The starting design is a 93-residue minibinder that rests two of its helices against the TRAM domain of RimO, the ribosomal protein uS12 methylthiotransferase of Chlorobium phaeobacteroides.

Target sequence: QLFEGKELTVLIDQIEGDIAIARTEYDAPEVDNECYLTTGSLRVGTGEFCTAHISESSAYELHGTITA

Starting design: SIEMEEYKRNKVILKSYIKKAESYKKSIKLNDLALSLYNELQAKLKVSQQLLKEVDASDDPAKLIVEFNKSMKSTRKVMLKFREAIAAIRKAQ

Modelled complex:
């Protein structure tokens, strides 16, 4: 809810097929937020910063699509 | 399809949950609430894992994909409660 419809900068932790697992810059030490992002046609790699559009936001999970 | 897109995402989420649950169990001393949620989560993960295996083995998996996606909705609810319990433990430290 908090991030739905927003673009966030994320750090790619892992890629599996068409899905990237990433972290946001807004992670607090007490909270392990994780982003599950469709990569689409973009080539992304682990350790890269990307821009993601967030389509669903819950307490500890974000879902969306990498845009840049 | 919507079901197939959920399926692809849920397979990745399932693998992530298994690893995270193991990591939390190893790195944090769980109180009674968190341990109860951990055990419930493990049961949910086993159901979702079994359904995924059945999808992989099926010649006509469409109904099993729906069942797997439903199981993941239930598993994700328990995982959120478990992560809330973990966050509370970390905050108290």
């Amino acid at each position: 809810q908090l991030f739905e419809g927003k673009e966030l900068t994320v750090l790619i932790d892992q890629i599996e097929g068409d899905i990237a697992i990433a972290r946001t810059e807004y992670d607090a030490p007490e909270v392990d937020n994780e982003c599950y992002l469709t990569t689409g046609s973009l080539r992304v790699g682990t350790g890269e910063f990307c821009t993601a559009h967030i389509s669903e936001s819950s307490a500890y999970e974000l879902h969306g699509t990498i845009t840049a | 399809s919507i079901e197939m897109e959920e399926y692809k995402r849920n397979k990745v989420i399932l693998k992530s949950y298994i690893k995270k649950a193991e990591s939390y169990k190893k790195s944090i001393k769980l109180n009674d609430l968190a341990l109860s949620l951990y055990n419930e989560l493990q049961a949910k993960l086993k159901v979702s894992q079994q359904l995924l295996k059945e999808v992989d083995a099926s010649d006509d998996p469409a109904k099993l994909i729906v069942e797997f996606n439903k199981s993941m909705k239930s598993t994700r609810k328990v995982m959120l409660k478990f992560r809330e319990a973990i966050a509370a433990i970390r905050k108290a430290q």

Helix 1 lies across the target's strands, where binder Val12 and Ile13 meet a patch formed by target Ile19, Ile21, Tyr36 and His63, and binder Lys20 pairs with target Glu34. Helix 3 gathers Leu80, Arg83 and Glu84 around a target loop residue, Tyr60, while binder Arg90 reaches target Asp32 in another loop. All structures and binding outcomes here are computed predictions, not measurements. Each mutant is made from, and compared with, the current lead, initially the starting design.

## Mutant 1: Arg83Val

Arg83Val, in helix 3, is expected to reduce affinity. The arginine lies against target Tyr60 and hydrogen-bonds to its backbone. A short, branched valine probably cannot replace that reach, although the mutant has no reliable pose to inspect. The starting design remains the current lead.

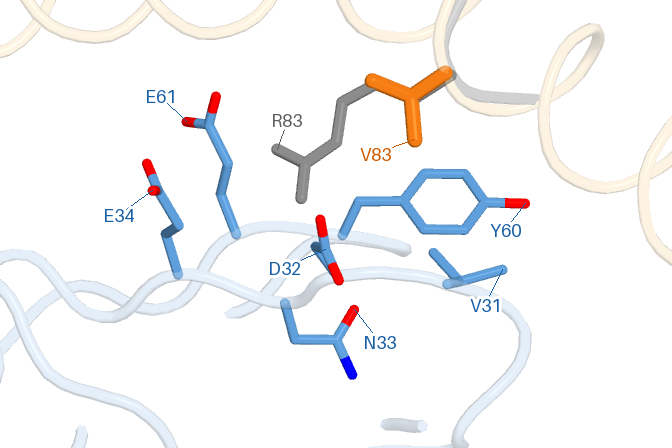
Arg83Val, with the old side chain in gray, the new one in orange, and target residues including Asp32 and Tyr60 in blue. The close-ups each come from a single predicted structure, whose polar contacts are dashed; the text counts only contacts that most of the models share.

## Mutant 2: Glu84Asp

Predicted binding is improved by Glu84Asp. Glutamate simply rests against target Tyr60, whereas aspartate hydrogen-bonds to it, suggesting that a chain one carbon shorter places the carboxylate better. The gain comes even though binder Arg76 loses its salt bridge to target Glu56 and its hydrogen bond to target His63. Asp84 is carried forward.

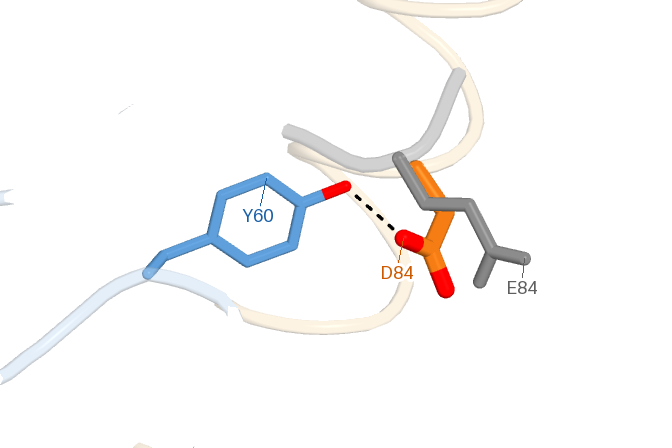
Glu84Asp beside target Tyr60.

## Mutant 3: Arg76His + Asp84Tyr

Arg76His + Asp84Tyr gives a predicted loss. Binder His76 touches target Glu61 but lacks the arginine's salt bridge to it, and binder Tyr84 leans on target Ala59 and Tyr60 without the aspartate's hydrogen bond. Two polar interactions become simple packing, and either change could be responsible. Neither edit is kept.

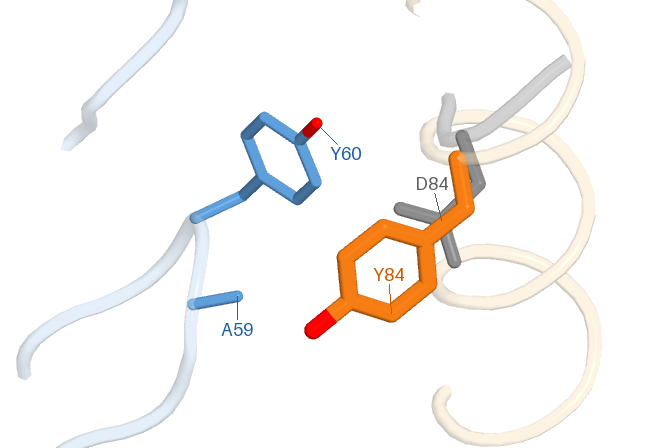
The Asp84Tyr edit with target Ala59 and Tyr60.

## Mutant 4: Lys20Arg

With Lys20Arg in helix 1, predicted affinity decreases. Arginine preserves the lysine's packing and salt bridge with target Glu34 and adds a bridge to target Asp32, but binder Tyr24 loses its hydrogen bond to that aspartate. The broader guanidinium group may compete with its neighbor, so an extra salt bridge need not be a net benefit. Lys20 stays.

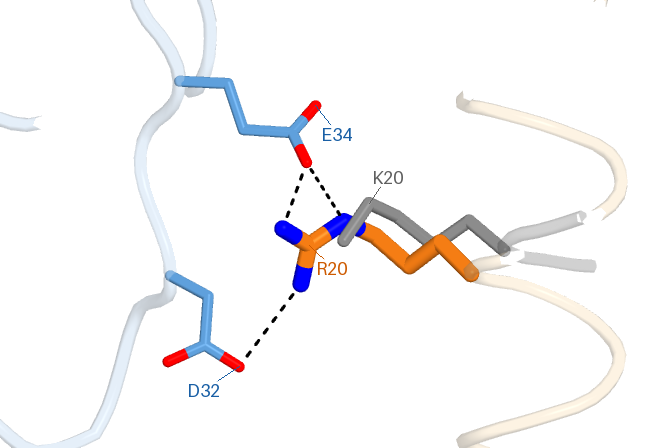
Lys20Arg with target Asp32 and Glu34.

## Mutant 5: Ser16Arg

Ser16Arg leaves predicted binding essentially unchanged. This helix 1 serine touches and hydrogen-bonds to target Tyr36. Arginine instead lies along target Ile21 and Tyr36, hydrogen-bonds to Gln14 and pairs with Glu34. Meanwhile, binder Lys20 stops packing against target Glu34, and binder Arg90 loses its salt bridge to target Asp32. The gains and losses plausibly cancel, and the current lead keeps its serine.

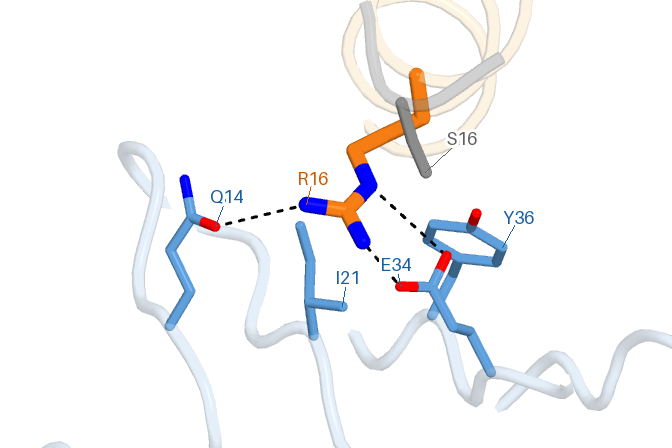
Ser16Arg among target Gln14, Ile21, Glu34 and Tyr36.

## Mutant 6: Arg83Met + Lys91Arg

Arg83Met + Lys91Arg, both in helix 3, is expected to enhance affinity. In the current lead, Arg83 touches target Asp32 and Tyr60 and hydrogen-bonds to the Asp32 backbone. Methionine instead lays a flexible, nonpolar chain against target Val31 and Tyr60. Binder Lys91 has no consistent partner, but Arg91 meets target Glu30 in a salt bridge.

Nearby, binder Lys20 trades packing against target Glu34 for packing and a backbone hydrogen bond at Asp32. Binder Tyr24 gains contact with target Val31, while binder Arg90 gives up its bridge to target Asp32. This comparison alone cannot divide the credit between the edits, and both are carried forward.

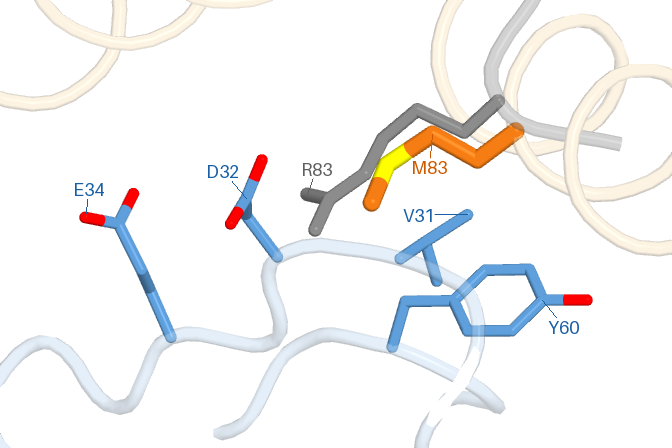
The Arg83Met edit with target Val31, Asp32, Glu34 and Tyr60.

## Mutant 7: Met83Arg

Met83Arg, which restores the original residue while leaving Arg91 in place, is predicted to be harmful. Arginine keeps contact with target Tyr60 and regains the hydrogen bond to the Asp32 backbone, but lacks methionine's contact with Val31. Binder Lys20 and Tyr24 also lose their new contacts with that loop. This isolates a contribution from Met83, probably through its nonpolar fit, and methionine stays.

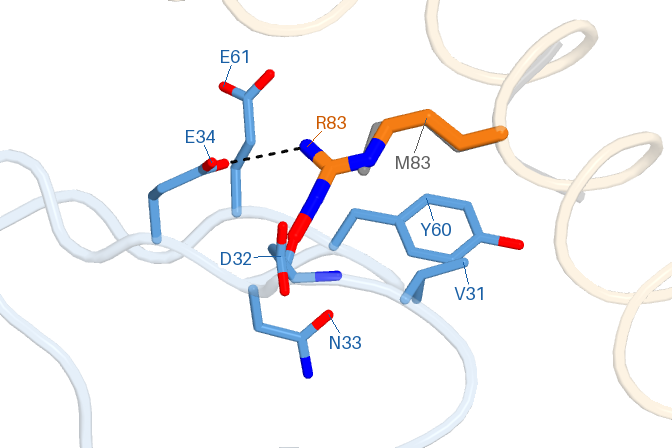
Met83Arg with target residues including Val31, Asp32 and Tyr60.

## Mutant 8: Lys20His

Lys20His brings a large predicted loss. Lysine links the backbone of target Asp32 with the carboxylate of Glu34. With histidine, the binder adopts a different pose, in which this position touches target Phe49. Shorter and mostly uncharged, histidine seems unable to hold the acidic site, and the edit is dropped.

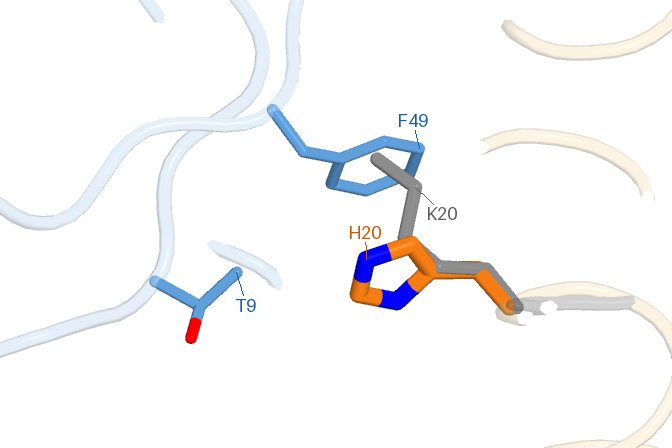
Lys20His near target Thr9 and Phe49, with the old binder superimposed on the new pose.

## Mutant 9: Val12Glu

Predicted affinity decreases sharply with Val12Glu. The helix 1 valine nestles against target Ile19, Ile21 and Tyr36, whereas glutamate finds no lasting contact and the binder sits differently. A likely reason is the cost of stripping water from a charged group to place it on a hydrophobic patch. Val12 is retained.

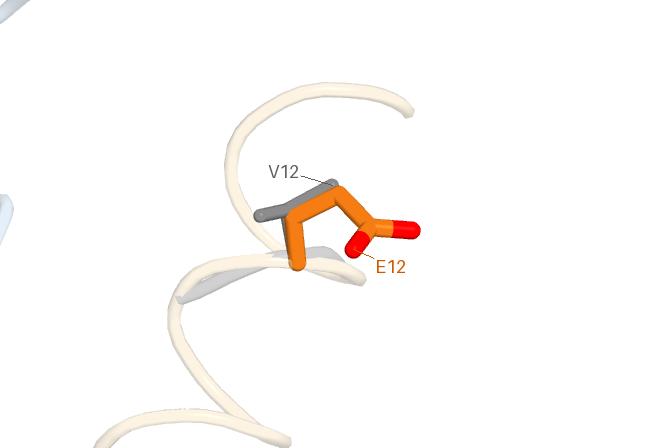
Val12Glu with the old binder superimposed on the new pose and no target residue near enough to draw.

## Mutant 10: Arg9Leu

Arg9Leu, in helix 1, is predicted to be harmless, with no clear gain. Both side chains lie against target Tyr36 and His63. Leucine also reaches target Ile19, while binder Lys8 loses its contact there. Position 9 appears to supply packing surface more than charge. The current lead stays as it is.

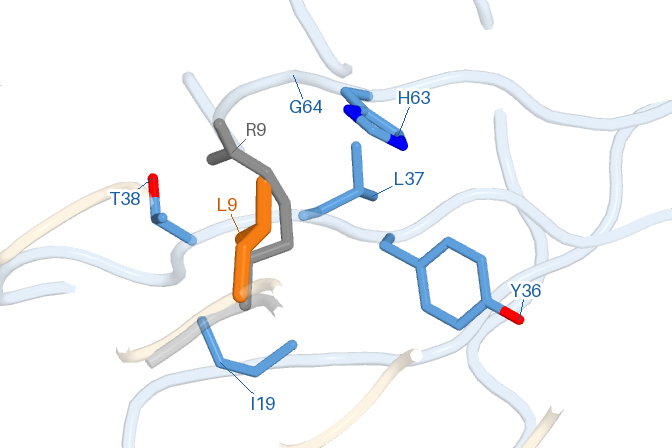
Arg9Leu with target residues including Ile19, Tyr36 and His63.

## Mutant 11: Ile86Arg

Ile86Arg is expected to reduce affinity greatly. The helix 3 isoleucine makes a hydrophobic contact with target Val31, and a long, charged side chain may fit poorly there despite the neighboring acids. That remains an inference, because the mutant cannot be placed on the target with confidence. Ile86 stays.

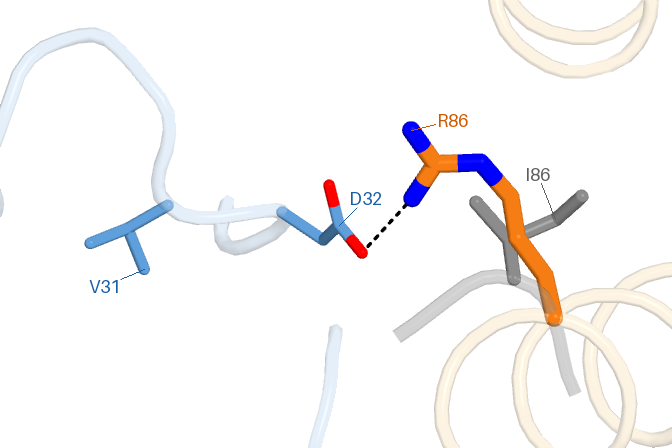
Ile86Arg beside target Val31 and Asp32.

## Mutant 12: Val12Asn + Ser16His

Predicted binding is strongly reduced by Val12Asn + Ser16His. In the current lead, Val12 covers the target's hydrophobic patch, and Ser16 hydrogen-bonds to target Glu34 and Tyr36. A polar asparagine may suit the patch poorly, as glutamate seems to, and histidine may disrupt the hydrogen bonds. With two edits and no dependable pose, the cause is unresolved. Both are discarded.

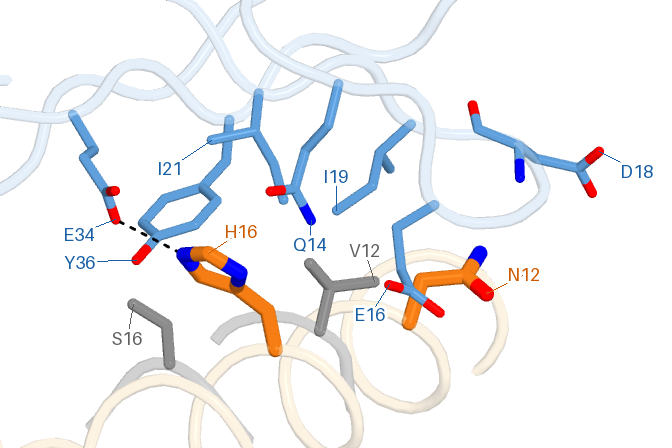
Val12Asn + Ser16His with target residues including Ile19, Ile21, Glu34 and Tyr36.

## Mutant 13: Met83Ser

Met83Ser is predicted to be very harmful. Serine still touches target Tyr60 but no longer reaches Val31. Packing also lapses in helix 1, between binder Lys8, Val12 and Lys20 and target Ile19, Tyr36 and Asp32, respectively. Together with the valine and arginine results, this suggests that position 83 benefits from both length and nonpolar character. Met83 is retained.

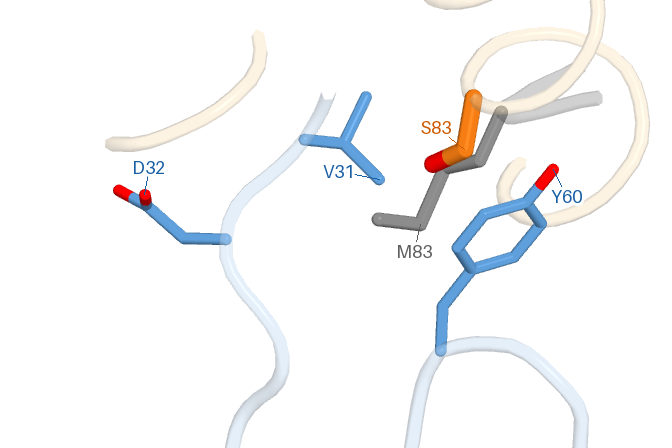
Met83Ser with target Val31, Asp32 and Tyr60.

## Mutant 14: Arg91Gln

A large predicted loss follows from Arg91Gln. Arginine lies against target Glu30 and forms a salt bridge with it, while neutral glutamine makes no persistent contact. Binder Lys8, Lys20 and Tyr24 also lose packing against target Ile19, Asp32 and Val31, respectively. The charge pair may fasten the end of helix 3 and steady the wider interface. Arg91 stays.

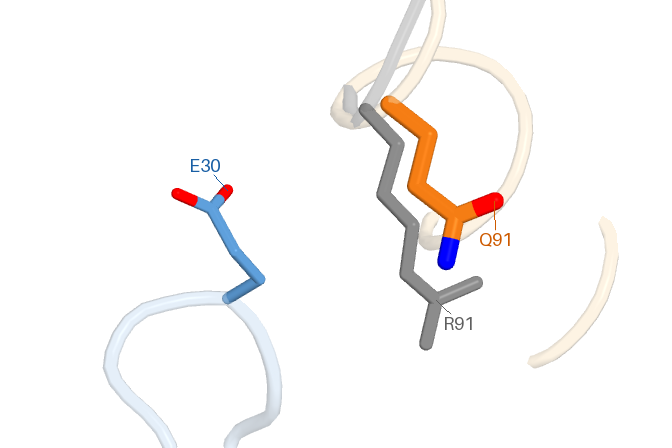
Arg91Gln beside target Glu30.

## Mutant 15: Ser16Arg

Ser16Arg, now made alongside Met83 and Arg91, increases predicted affinity. Serine's hydrogen bonds to target Glu34 and Tyr36 give way to a salt bridge with Glu34 and packing across Ile21 and Tyr36. Binder Lys20 gains packing against target Glu34 and a hydrogen bond to Tyr36, although binder Lys8 and Val12 lose touch with target Ile19 and Tyr36, respectively.

In mutant 5, the same edit costs Lys20 a contact. Here that lysine already engages target Asp32, which may let the two basic side chains share Glu34 more comfortably. An edit's value can depend on its surroundings, and Arg16 joins the current lead.

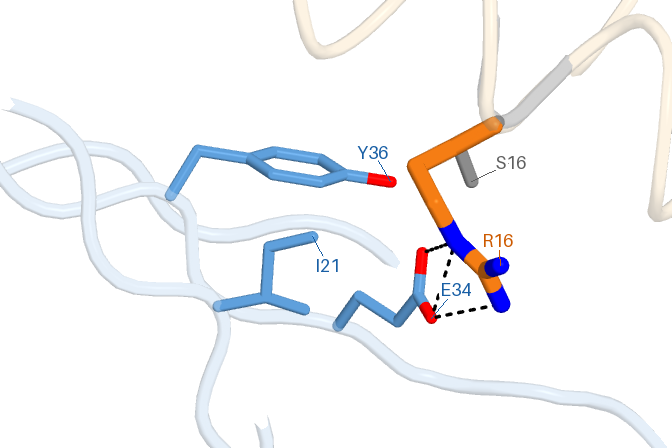
Ser16Arg with target Ile21, Glu34 and Tyr36.

## Mutant 16: Ala87Leu

Predicted binding is reduced by Ala87Leu. The helix 3 alanine only grazes target Glu30, Val31 and Tyr60. Leucine makes fuller contact with the first two, but binder Tyr24 loses its packing against target Val31, and binder Lys20 loses its newly gained contacts with target Glu34 and Tyr36. The added bulk may unsettle neighbors that already fit, and Ala87 is kept.

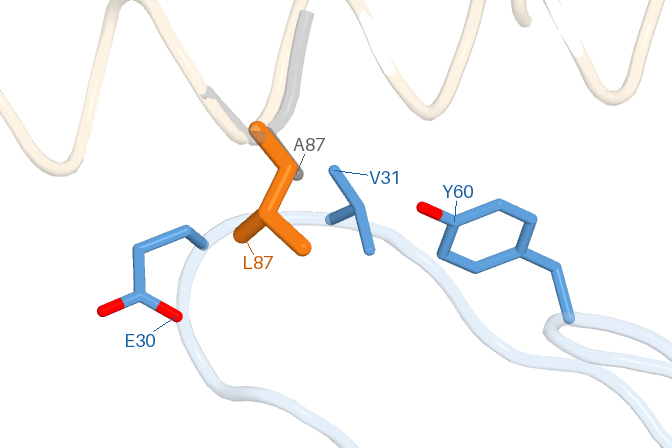
Ala87Leu among target Glu30, Val31 and Tyr60.

## Mutant 17: Asp84Tyr

Asp84Tyr on its own is expected to reduce affinity substantially. Tyrosine preserves contact with target Tyr60 but not the aspartate's hydrogen bond. Binder Lys20 also loses its hydrogen bond to target Tyr36, and binder Tyr24 its packing against target Asp32. As the comparison with glutamate suggests, a short hydrogen-bonding group seems to suit this position. Asp84 stays.

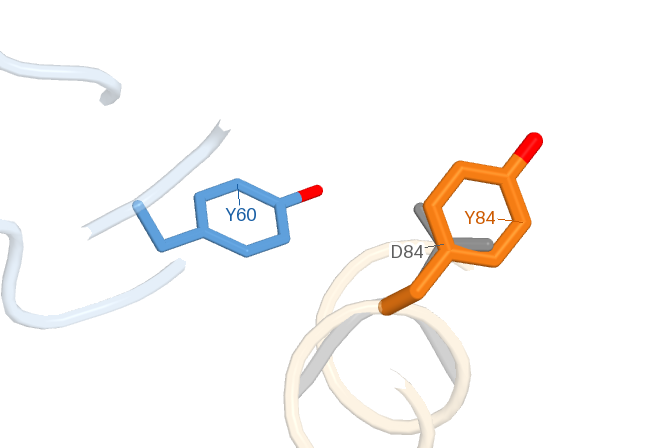
Asp84Tyr beside target Tyr60.

## Mutant 18: Lys15Ile + Arg90Lys

With Lys15Ile + Arg90Lys, predicted binding is about unchanged. In helix 1, isoleucine gives up the lysine's salt bridge to target Glu16 and finds no regular partner. In helix 3, Lys90 reproduces the arginine's packing and backbone hydrogen bond at target Glu30. The lost bridge appears dispensable, though the edits could offset one another. Neither is adopted.

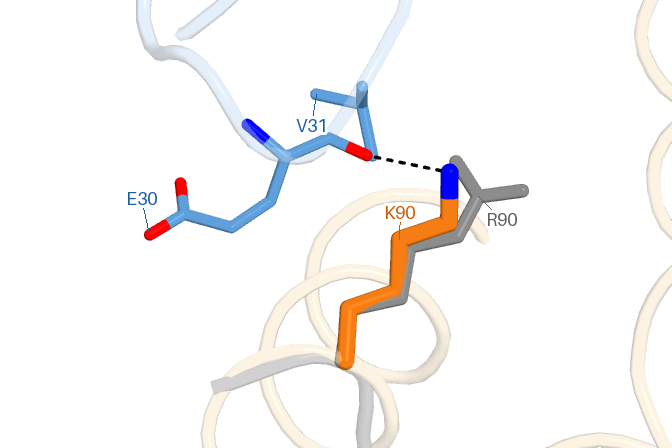
The Arg90Lys edit with target Glu30 and Val31.

## The final design and what the target favors

The best design overall is mutant 15, which carries Ser16Arg + Arg83Met + Glu84Asp + Lys91Arg. It shows a large predicted gain over the start, and its interface is modelled with confidence.

Final design: SIEMEEYKRNKVILKRYIKKAESYKKSIKLNDLALSLYNELQAKLKVSQQLLKEVDASDDPAKLIVEFNKSMKSTRKVMLKFMDAIAAIRRAQ

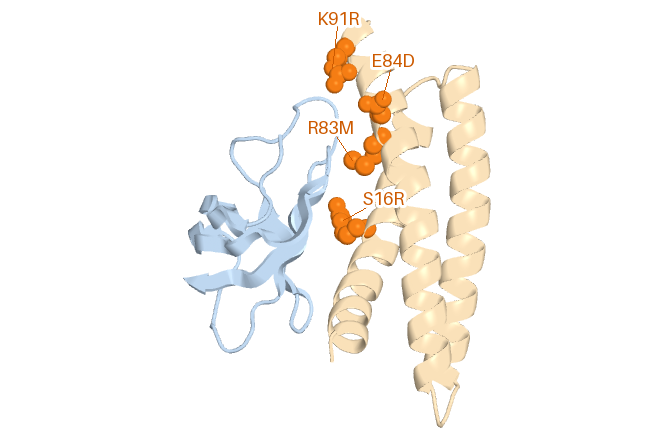
The whole final complex, with the target in pale blue, the binder in pale orange and the side chains that differ from the start as orange spheres.

Along helix 1, the predictions favor a compact nonpolar residue, Val12, over target Ile19 and Ile21, with binder positions 9 and 13 covering target Tyr36 and His63. They favor lysine at position 20, between target Asp32 and Glu34, with binder Tyr24 alongside. Once Met83 and Arg91 are present, arginine is preferred at position 16, where it offers both packing and charge.

Along helix 3, the predictions favor long, nonpolar Met83 spanning target Val31 and Tyr60, hydrophobic Ile86 against that valine, short Asp84 hydrogen-bonding to that tyrosine, and Arg91 paired with target Glu30.

They argue against a charged residue at binder position 12 or 86, a short one at 83, added bulk at 84 or 87, loss of the charge at 91, and replacing Lys20 even with arginine. Positions 9, 15 and 90 appear more forgiving. Throughout, a new contact is best judged together with what it costs the neighboring residues.